# Minibinder designs against a stress-response A/B barrel protein

The target was the stress-response A/B barrel domain-containing protein from Pleosporomycetidae.

Target sequence: MGTQTETPVTRFAAFKFKKGVSPERKGERTGAFLRLYAAHPTLLHTPPRGGRPLGGMSDLMGKSDAELAEEQGGGESGGEGLVKGGMGWDAGFVVVFKSDEARRQFDKEPGHARLKEETDPLLDKVFVYDFVEQGNLGW

Starting binder sequence: MSREERERRRRVRRIFRRYRKPFLRLARRSLKRNPGDYIGLLFAIALNLPEELLEAAGVSPKDPEGKVAVARGILRWILRELSS

This is the structural model for those sequences.
Amino acid sequence: MGTQTETPVTRFAAFKFKKGVSPERKGERTGAFLRLYAAHPTLLHTPPRGGRPLGGMSDLMGKSDAELAEEQGGGESGGEGLVKGGMGWDAGFVVVFKSDEARRQFDKEPGHARLKEETDPLLDKVFVYDFVEQGNLGW
Amino acid sequence: MSREERERRRRVRRIFRRYRKPFLRLARRSLKRNPGDYIGLLFAIALNLPEELLEAAGVSPKDPEGKVAVARGILRWILRELSS
């Protein structure tokens, strides 16, 4: 007895494009991300799933951005400007690699490097977090 | 737990009180659309952490691991609230 099983690795990624990037270009770049993953099905346990955010913090609180800024200490001038869409993320996705080795292989693919080279200059923010799913979320 | 850690946790809890309802609302919307998708909910929480909460927790806004750690605590609280 005694077997070694693959331990899937989950990736959550989100990104926000710089001001001025057109919606058409955002769509083309998110499609390129999805196509890259689709080209490596043998490395994935599940394909990427994702989409646009449901809303930002001000919407979740049922308050205007001005009301939220006031409650958080009443900053002046800069606080009068609306925090449009809260955090402003454009897209997020979840994908599951078959293993940490599969994740490392995917990250080394030349297509991955090209995607980053072509896309990173358009991004304002990136969030990437890789983890192993655990019972009770790791607690 | 050190005194400093206890004080930090109390401050985080105090600040979090203002956000309890918004996070429960987020959770209900997320789970209605995607039943059982707690990973998706975890990251929705992480991406929506108010700056004052991160500051109180000592977490940089550029630190994904720290954000996820805070979000896990919030998710655990949400799951207890929704089960009661």

All structures, and the effect of each change on the interface, came from computational predictions and were not measured.

## Design 1: F43M, P64E

With F43M in helix 2 and P64E in helix 4, the modelled interface improved over the starting binder. Phe43 had packed against target Phe12 and Phe127, whereas Met43 lay against Phe12, Ala13 and Val94, perhaps because a flexible side chain followed the sheet more easily. Binder Glu64 kept the proline's contacts with target Phe127 and Tyr129. Neither change was tested alone. Both were carried forward, and this design became the reference, the best so far and the basis for further changes.

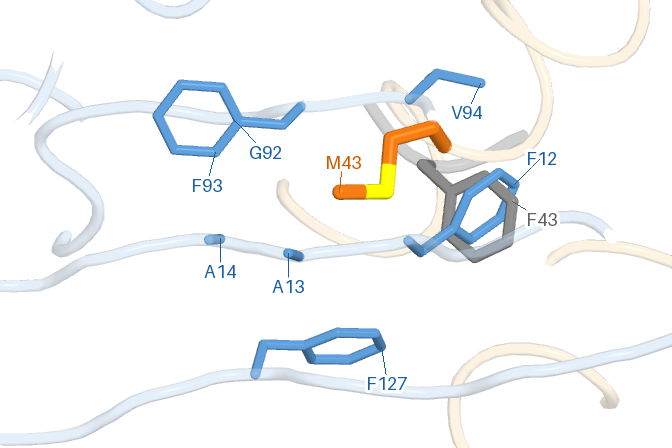
F43M, with the old side chain in gray, the new one in orange and target residues including Phe12, Ala13, Val94 and Phe127 in blue. The close-ups each come from a single predicted structure, whose polar contacts are dashed; a bond that most other predictions lack is treated as absent in the text.

## Design 2: P22A, R33M, L42A

P22A and R33M in helix 1, with L42A in helix 2, made the modelled interface deteriorate sharply. In the reference, Pro22 touched target Leu60 and Met61, Arg33 touched target Leu54, and Leu42 touched target Phe12. The alanines may have left gaps in this hydrophobic packing, but the variant could not be placed reliably, so its contacts were unknown.

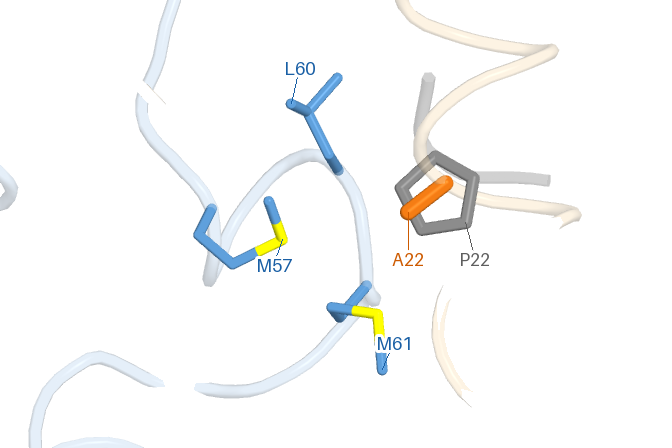
P22A beside target Met57, Leu60 and Met61.

## Design 3: A46V, E65S

The modelled interface held steady under A46V in helix 2 and E65S in helix 4. Val46 reached target Phe12 and Phe127, where alanine had made no lasting contact, and Ser65 stayed on target Tyr129. Binder Arg72 gained target Phe131, but Leu47 lost target Ala14 and Phe127, and Pro50 lost target Met57. Gains and losses may have cancelled, and the reference was kept.

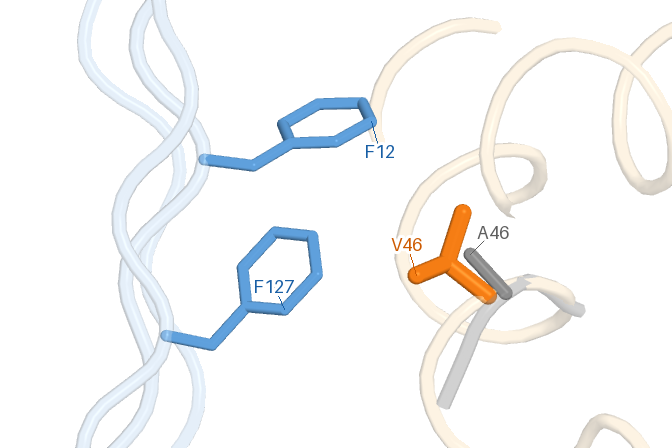
A46V next to target Phe12 and Phe127.

## Design 4: N48Q, K62E

N48Q in helix 2 and K62E in a loop left the modelled interface essentially unchanged. Asn48 had only grazed the target, while the longer glutamine formed a hydrogen bond to the backbone of target Gly55. Position 62 had no consistent partner with either charge, and binder Arg25 lost its packing against target Leu60. Neither change was adopted here.

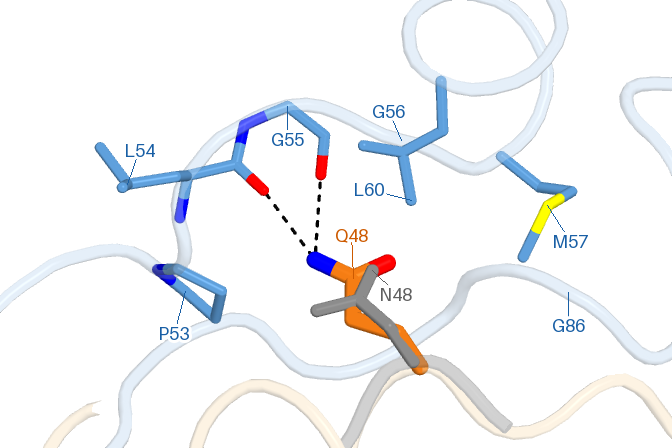
N48Q near target Gly55, Gly56, Met57 and Leu60.

## Design 5: Y19R, E64R

After Y19R in helix 1 and E64R in helix 4, the modelled interface deteriorated severely. Tyr19 had packed against target Met57 and Met61 and hydrogen-bonded to target Gln72, while Glu64 had rested on target Phe127 and Tyr129. Arginine might have suited either largely nonpolar patch poorly, though the prediction gave no dependable arrangement in which to check this.

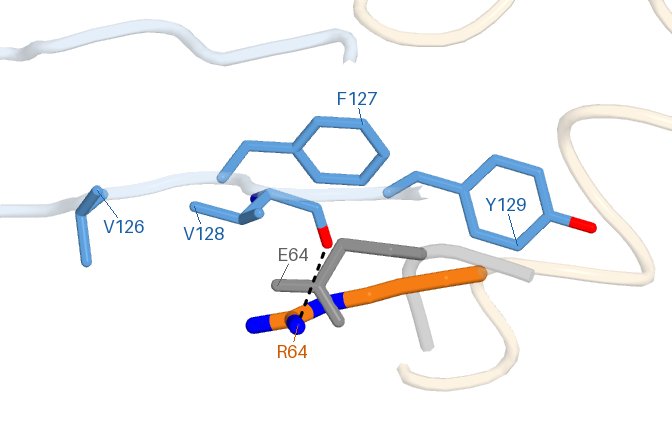
E64R by the target strand from Val126 to Tyr129.

## Design 6: R25Y, R29K, L79F

Combining R25Y and R29K in helix 1 with L79F in helix 4 caused a large deterioration of the modelled interface and left the binder's position uncertain. Arg25 had hydrogen-bonded to the backbone of target Leu60, Arg29 had formed a salt bridge with target Asp59, and Leu79 had brushed target Leu137. Lysine keeps the charge, but neither it nor tyrosine reproduces arginine's hydrogen-bonding geometry. That loss could not be separated from the added bulk at position 79.

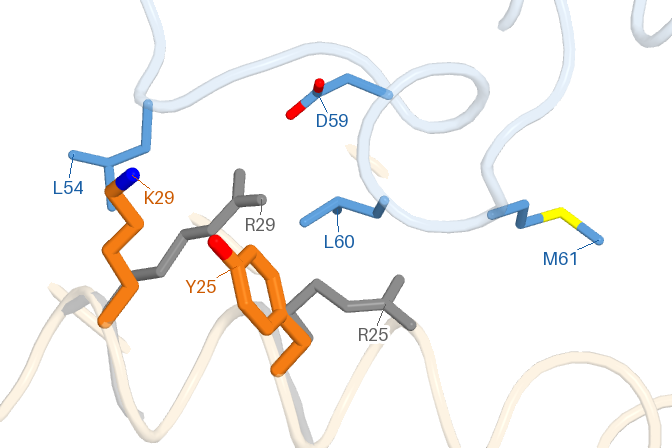
R25Y and R29K, laid onto the reference pose, with target Leu54, Asp59, Leu60 and Met61.

## Design 7: Y19F, E64D

Y19F and E64D were both conservative changes, yet the modelled interface deteriorated greatly. Phe19 lacked the hydroxyl available for the hydrogen bond to target Gln72, and Asp64 offered a shorter chain to target Phe127 and Tyr129. Either difference could have mattered, and no trustworthy complex emerged to distinguish them.

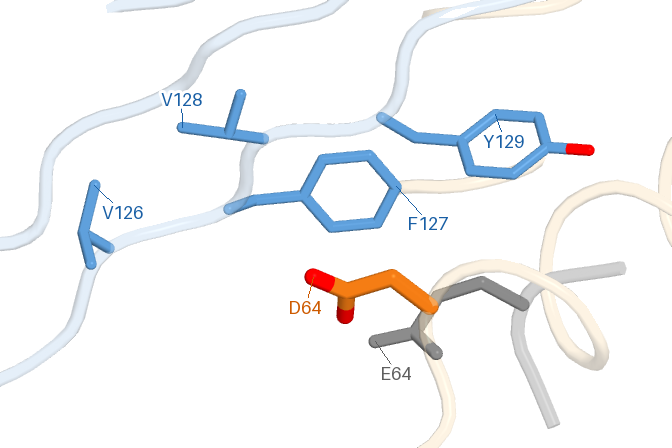
E64D alongside target Phe127 and Tyr129.

## Design 8: E64L, E65F

The neighbouring helix 4 changes E64L and E65F brought a steep deterioration in the modelled interface. Both glutamates had contacted target Tyr129, and Glu64 also met target Phe127. Hydrophobic side chains might have seemed natural partners for these rings, but the binder found no well-defined position. The earlier contacts did not explain why.

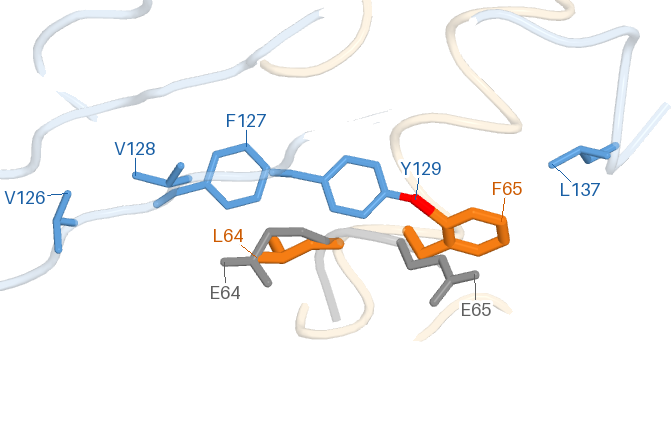
E64L and E65F with target Phe127, Tyr129 and Leu137.

## Design 9: Y19I, E64V, R76W

When Y19I in helix 1 joined E64V and R76W in helix 4, the modelled interface deteriorated heavily, and the new contacts could not be assigned. The short, branched Ile19 and Val64 may have failed to reach the target methionines and aromatic rings that their respective predecessors touched. Trp76 also put a bulky ring where arginine had lain against target Trp139.

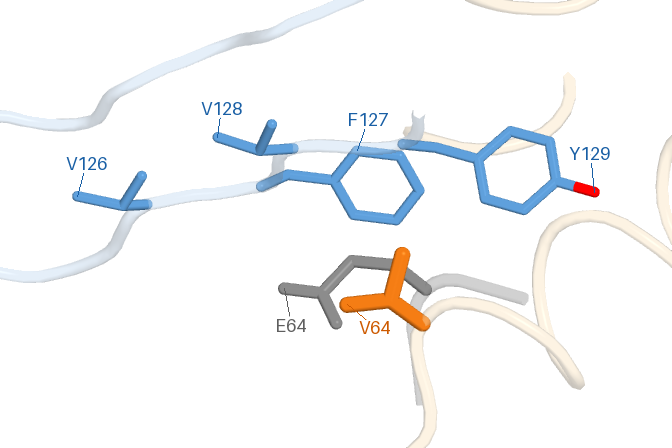
E64V facing target Val126, Phe127, Val128 and Tyr129.

## Design 10: F23I, A44K, L75E

F23I, A44K and L75E, in helices 1, 2 and 4, produced a major deterioration of the modelled interface. Phe23 had packed against target Met57 and Leu75 against target Leu137, while Ala44 had no regular target partner. Charges at formerly nonpolar positions could have disturbed the interface or the binder's own fold, but the docking was too uncertain to tell.

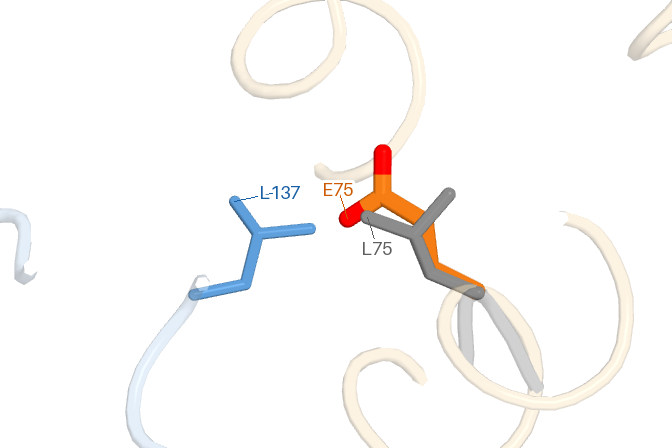
L75E, superimposed on the reference pose, near target Leu137.

## Design 11: I39W, P50R, E65I

With I39W in helix 2, P50R in the following loop and E65I in helix 4, the modelled interface deteriorated drastically. Ile39 had sat against target Phe12 and Glu133, Pro50 against target Met57, and Glu65 against target Tyr129. No reliable placement was found. Crowding by tryptophan and loosening of the loop were both plausible causes.

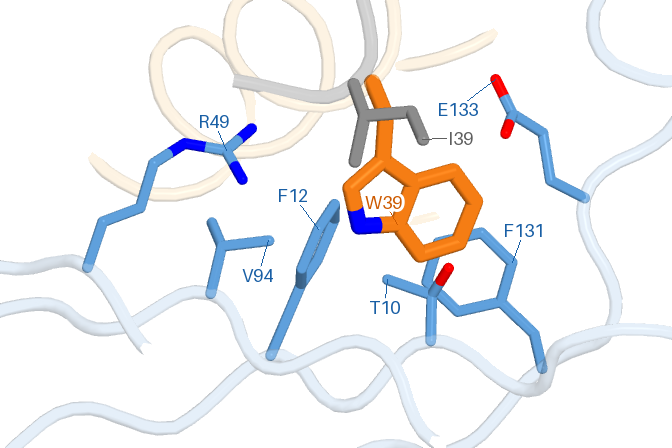
I39W, overlaid on the reference pose, among target Phe12, Val94, Phe131 and Glu133.

## Design 12: M43F, P50L, E64P

M43F and E64P restored the starting residues while P50L altered the loop, and the modelled interface deteriorated sharply. The result differed from the starting binder only at position 50, yet unlike that binder it had no clear position on the target. This pointed to P50L, perhaps because the rigid proline had shaped the loop that met target Met57.

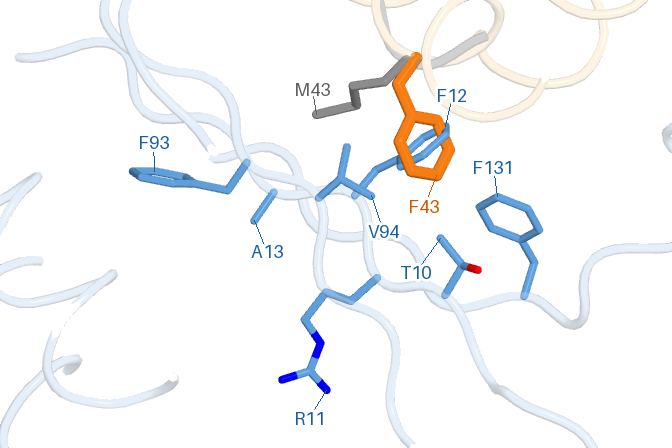
M43F, placed on the reference pose, with target Phe12, Ala13, Val94 and Phe131.

## Design 13: P22I, M43K, P50L

P22I, M43K and P50L together led to a severe deterioration of the modelled interface, with no credible binding arrangement. The changes removed Pro22 from beside target Leu60 and Met61, and Pro50 from beside target Met57. Lys43 also brought a charge to the nonpolar patch of target Phe12, Ala13 and Val94, where burial would probably be costly, although P50L was already suspect.

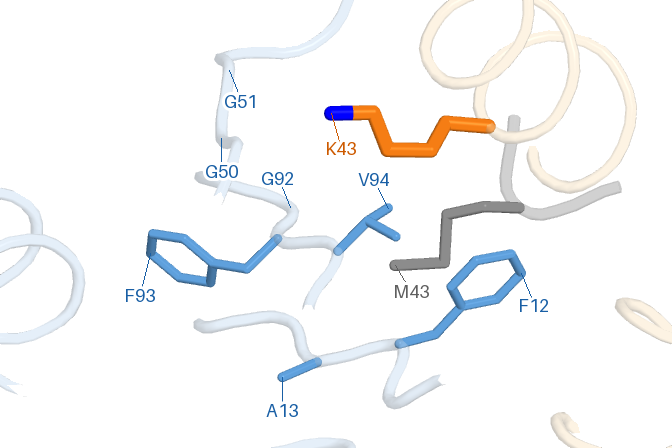
M43K over target Phe12, Ala13 and Val94.

## Design 14: R72L, L75I

Under R72L and L75I, both in helix 4, the modelled interface deteriorated by a wide margin. Binder Arg72 had hydrogen-bonded to the backbone of target Leu137 and packed against target Trp139, and Leu75 had also touched Leu137. A leucine side chain cannot make that bond, and isoleucine branches closer to the helix backbone. Either might have contributed, but the variant's contacts remained unresolved.

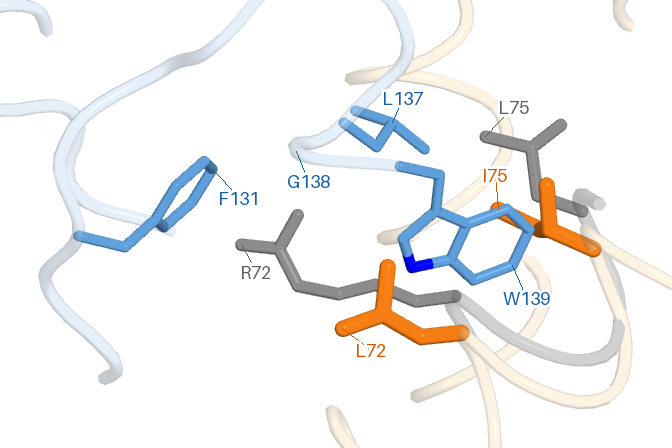
R72L and L75I beside target Phe131, Leu137 and Trp139.

## Design 15: L47F, E65W

L47F in helix 2 and E65W in helix 4 added aromatic rings, and the modelled interface deteriorated greatly. Leu47 had fitted among target Ala14, Trp89 and Phe127, and Glu65 had touched target Tyr129. The larger side chains may have lacked room, though without a dependable model of the complex no clash could be identified.

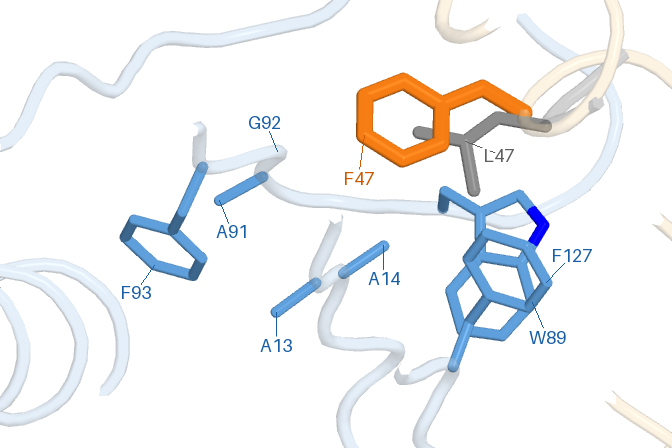
L47F among target Ala14, Trp89, Gly92 and Phe127.

## Design 16: D37N, E51D

D37N in the loop before helix 2 and E51D in helix 3 made the modelled interface deteriorate steeply. Asp37 had formed a salt bridge with target Arg49, whereas neutral Asn37 held no stable contact. Position 51 had none before or after, making the lost charge pair the likelier cause. Packing also shifted: binder Ile39 and Leu42 left target Phe12, and Arg25 stopped packing against target Leu60. New contacts from binder Met43 and Leu47 to the target's aromatic residues apparently did not compensate.

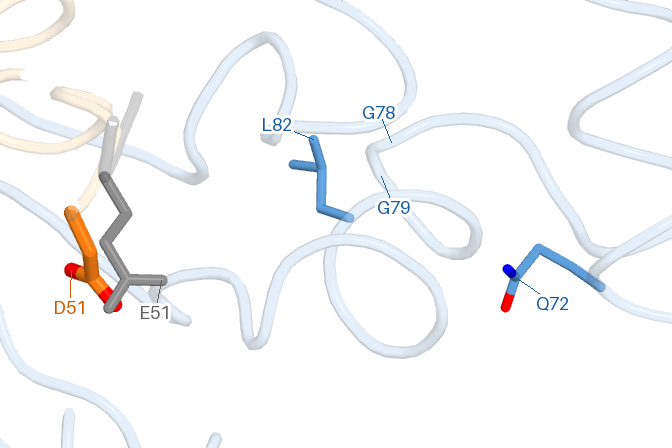
E51D with target Gln72, Gly78, Gly79 and Leu82.

## Design 17: R18Y, Y19V

Following R18Y and Y19V in helix 1, the modelled interface deteriorated. Arg18 had skimmed target Met61, and Tyr18 instead packed against target Leu82. Val19 only brushed Leu82, giving up the tyrosine's contacts with target Met57, Met61 and Gln72. The binder shifted, gaining a hydrogen bond from its Leu47 backbone to target Trp89 but losing packing at target Leu54, Leu60 and Val94. A tyrosine one position earlier seemed no substitute for Tyr19, and design 1 remained the reference.

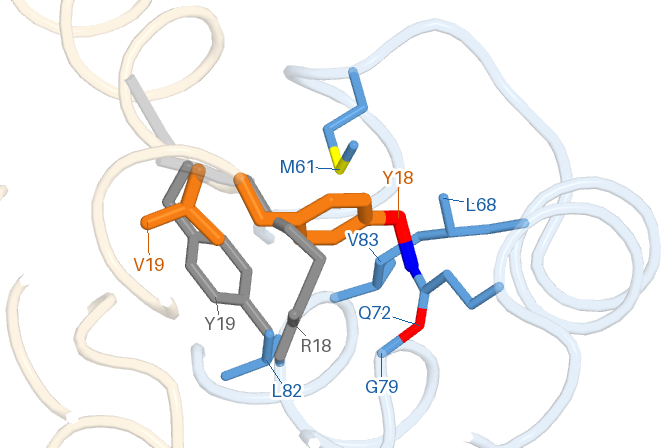
R18Y and Y19V, with the old binder laid onto the new pose, near target Met61, Gln72 and Leu82.

## Design 18: A46V, N48Q, K67M

With A46V and N48Q in helix 2 and K67M in helix 4, the modelled interface improved greatly. Val46 added packing against target Phe12 and Phe127. Where asparagine had made only glancing contact, Gln48 hydrogen-bonded to the backbones of target Gly55 and Met57 and lay against Gly56 and Leu60. Met67 kept lysine's contact with target Phe127 without the charge. Binder Leu47 traded target Ala14 and Phe127 for Gly92, Glu51 gained target Met87, and Met43 lost target Ala13.

A46V and N48Q had brought no net gain with other partners in designs 3 and 4, so the benefit may have come from Met67 or from the combination. All three changes were kept.

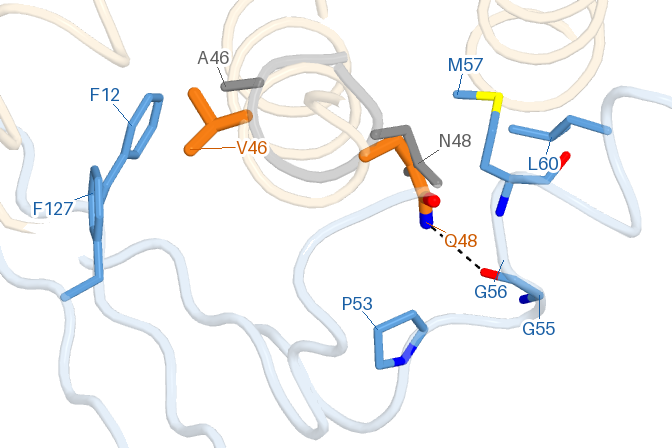
N48Q and A46V with target Phe12, Gly55, Gly56, Met57, Leu60 and Phe127.

## The resulting binder

Design 18 was the best overall. It carried F43M, A46V, N48Q, P64E and K67M, and its modelled interface was confidently predicted and much improved over the start.

Final binder sequence: MSREERERRRRVRRIFRRYRKPFLRLARRSLKRNPGDYIGLLMAIVLQLPEELLEAAGVSPKDEEGMVAVARGILRWILRELSS

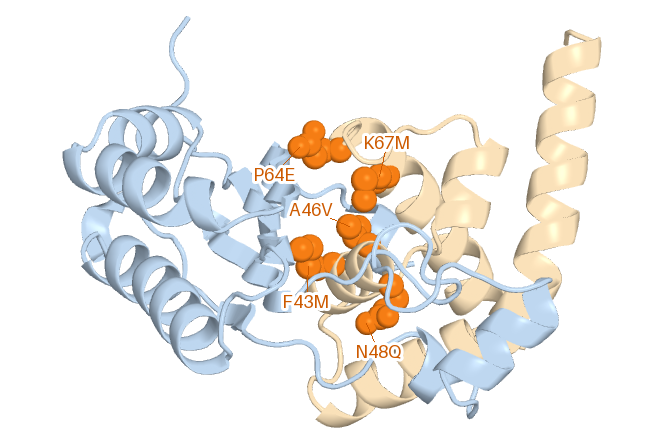
The whole final complex, with the target in pale blue, the binder in pale orange and side chains that differ from the start as orange spheres.

## What the target wanted from a binder

The predictions favored medium-sized nonpolar side chains against the target's sheet. Binder Ile39, Leu42, Met43 and Val46 gathered around target Phe12, Leu47 met target Trp89 and Gly92, and Met67 and Val68 covered target Phe127 and Tyr129. Glutamates at binder positions 64 and 65 bordered this patch, while Leu75, Arg76 and Leu79 packed against target Trp139.

Around target Met57 and Leu60, the favored binder offered rings and nonpolar surface through Tyr19, Pro22, Phe23 and Leu26. Its polar contacts came from Asp37 paired with target Arg49, Arg29 paired with target Asp59, and side chains long enough to hydrogen-bond to the target backbone: Arg25, Gln48 and Tyr19, which in the final model reached target Lys84.

The predictions disfavored designs that replaced binder Tyr19 or Pro50, neutralized Asp37, put charges at positions 43, 44 or 75, or added large rings at 39, 47 or 65. These changes came in groups, so most of the individual warnings remained inferences.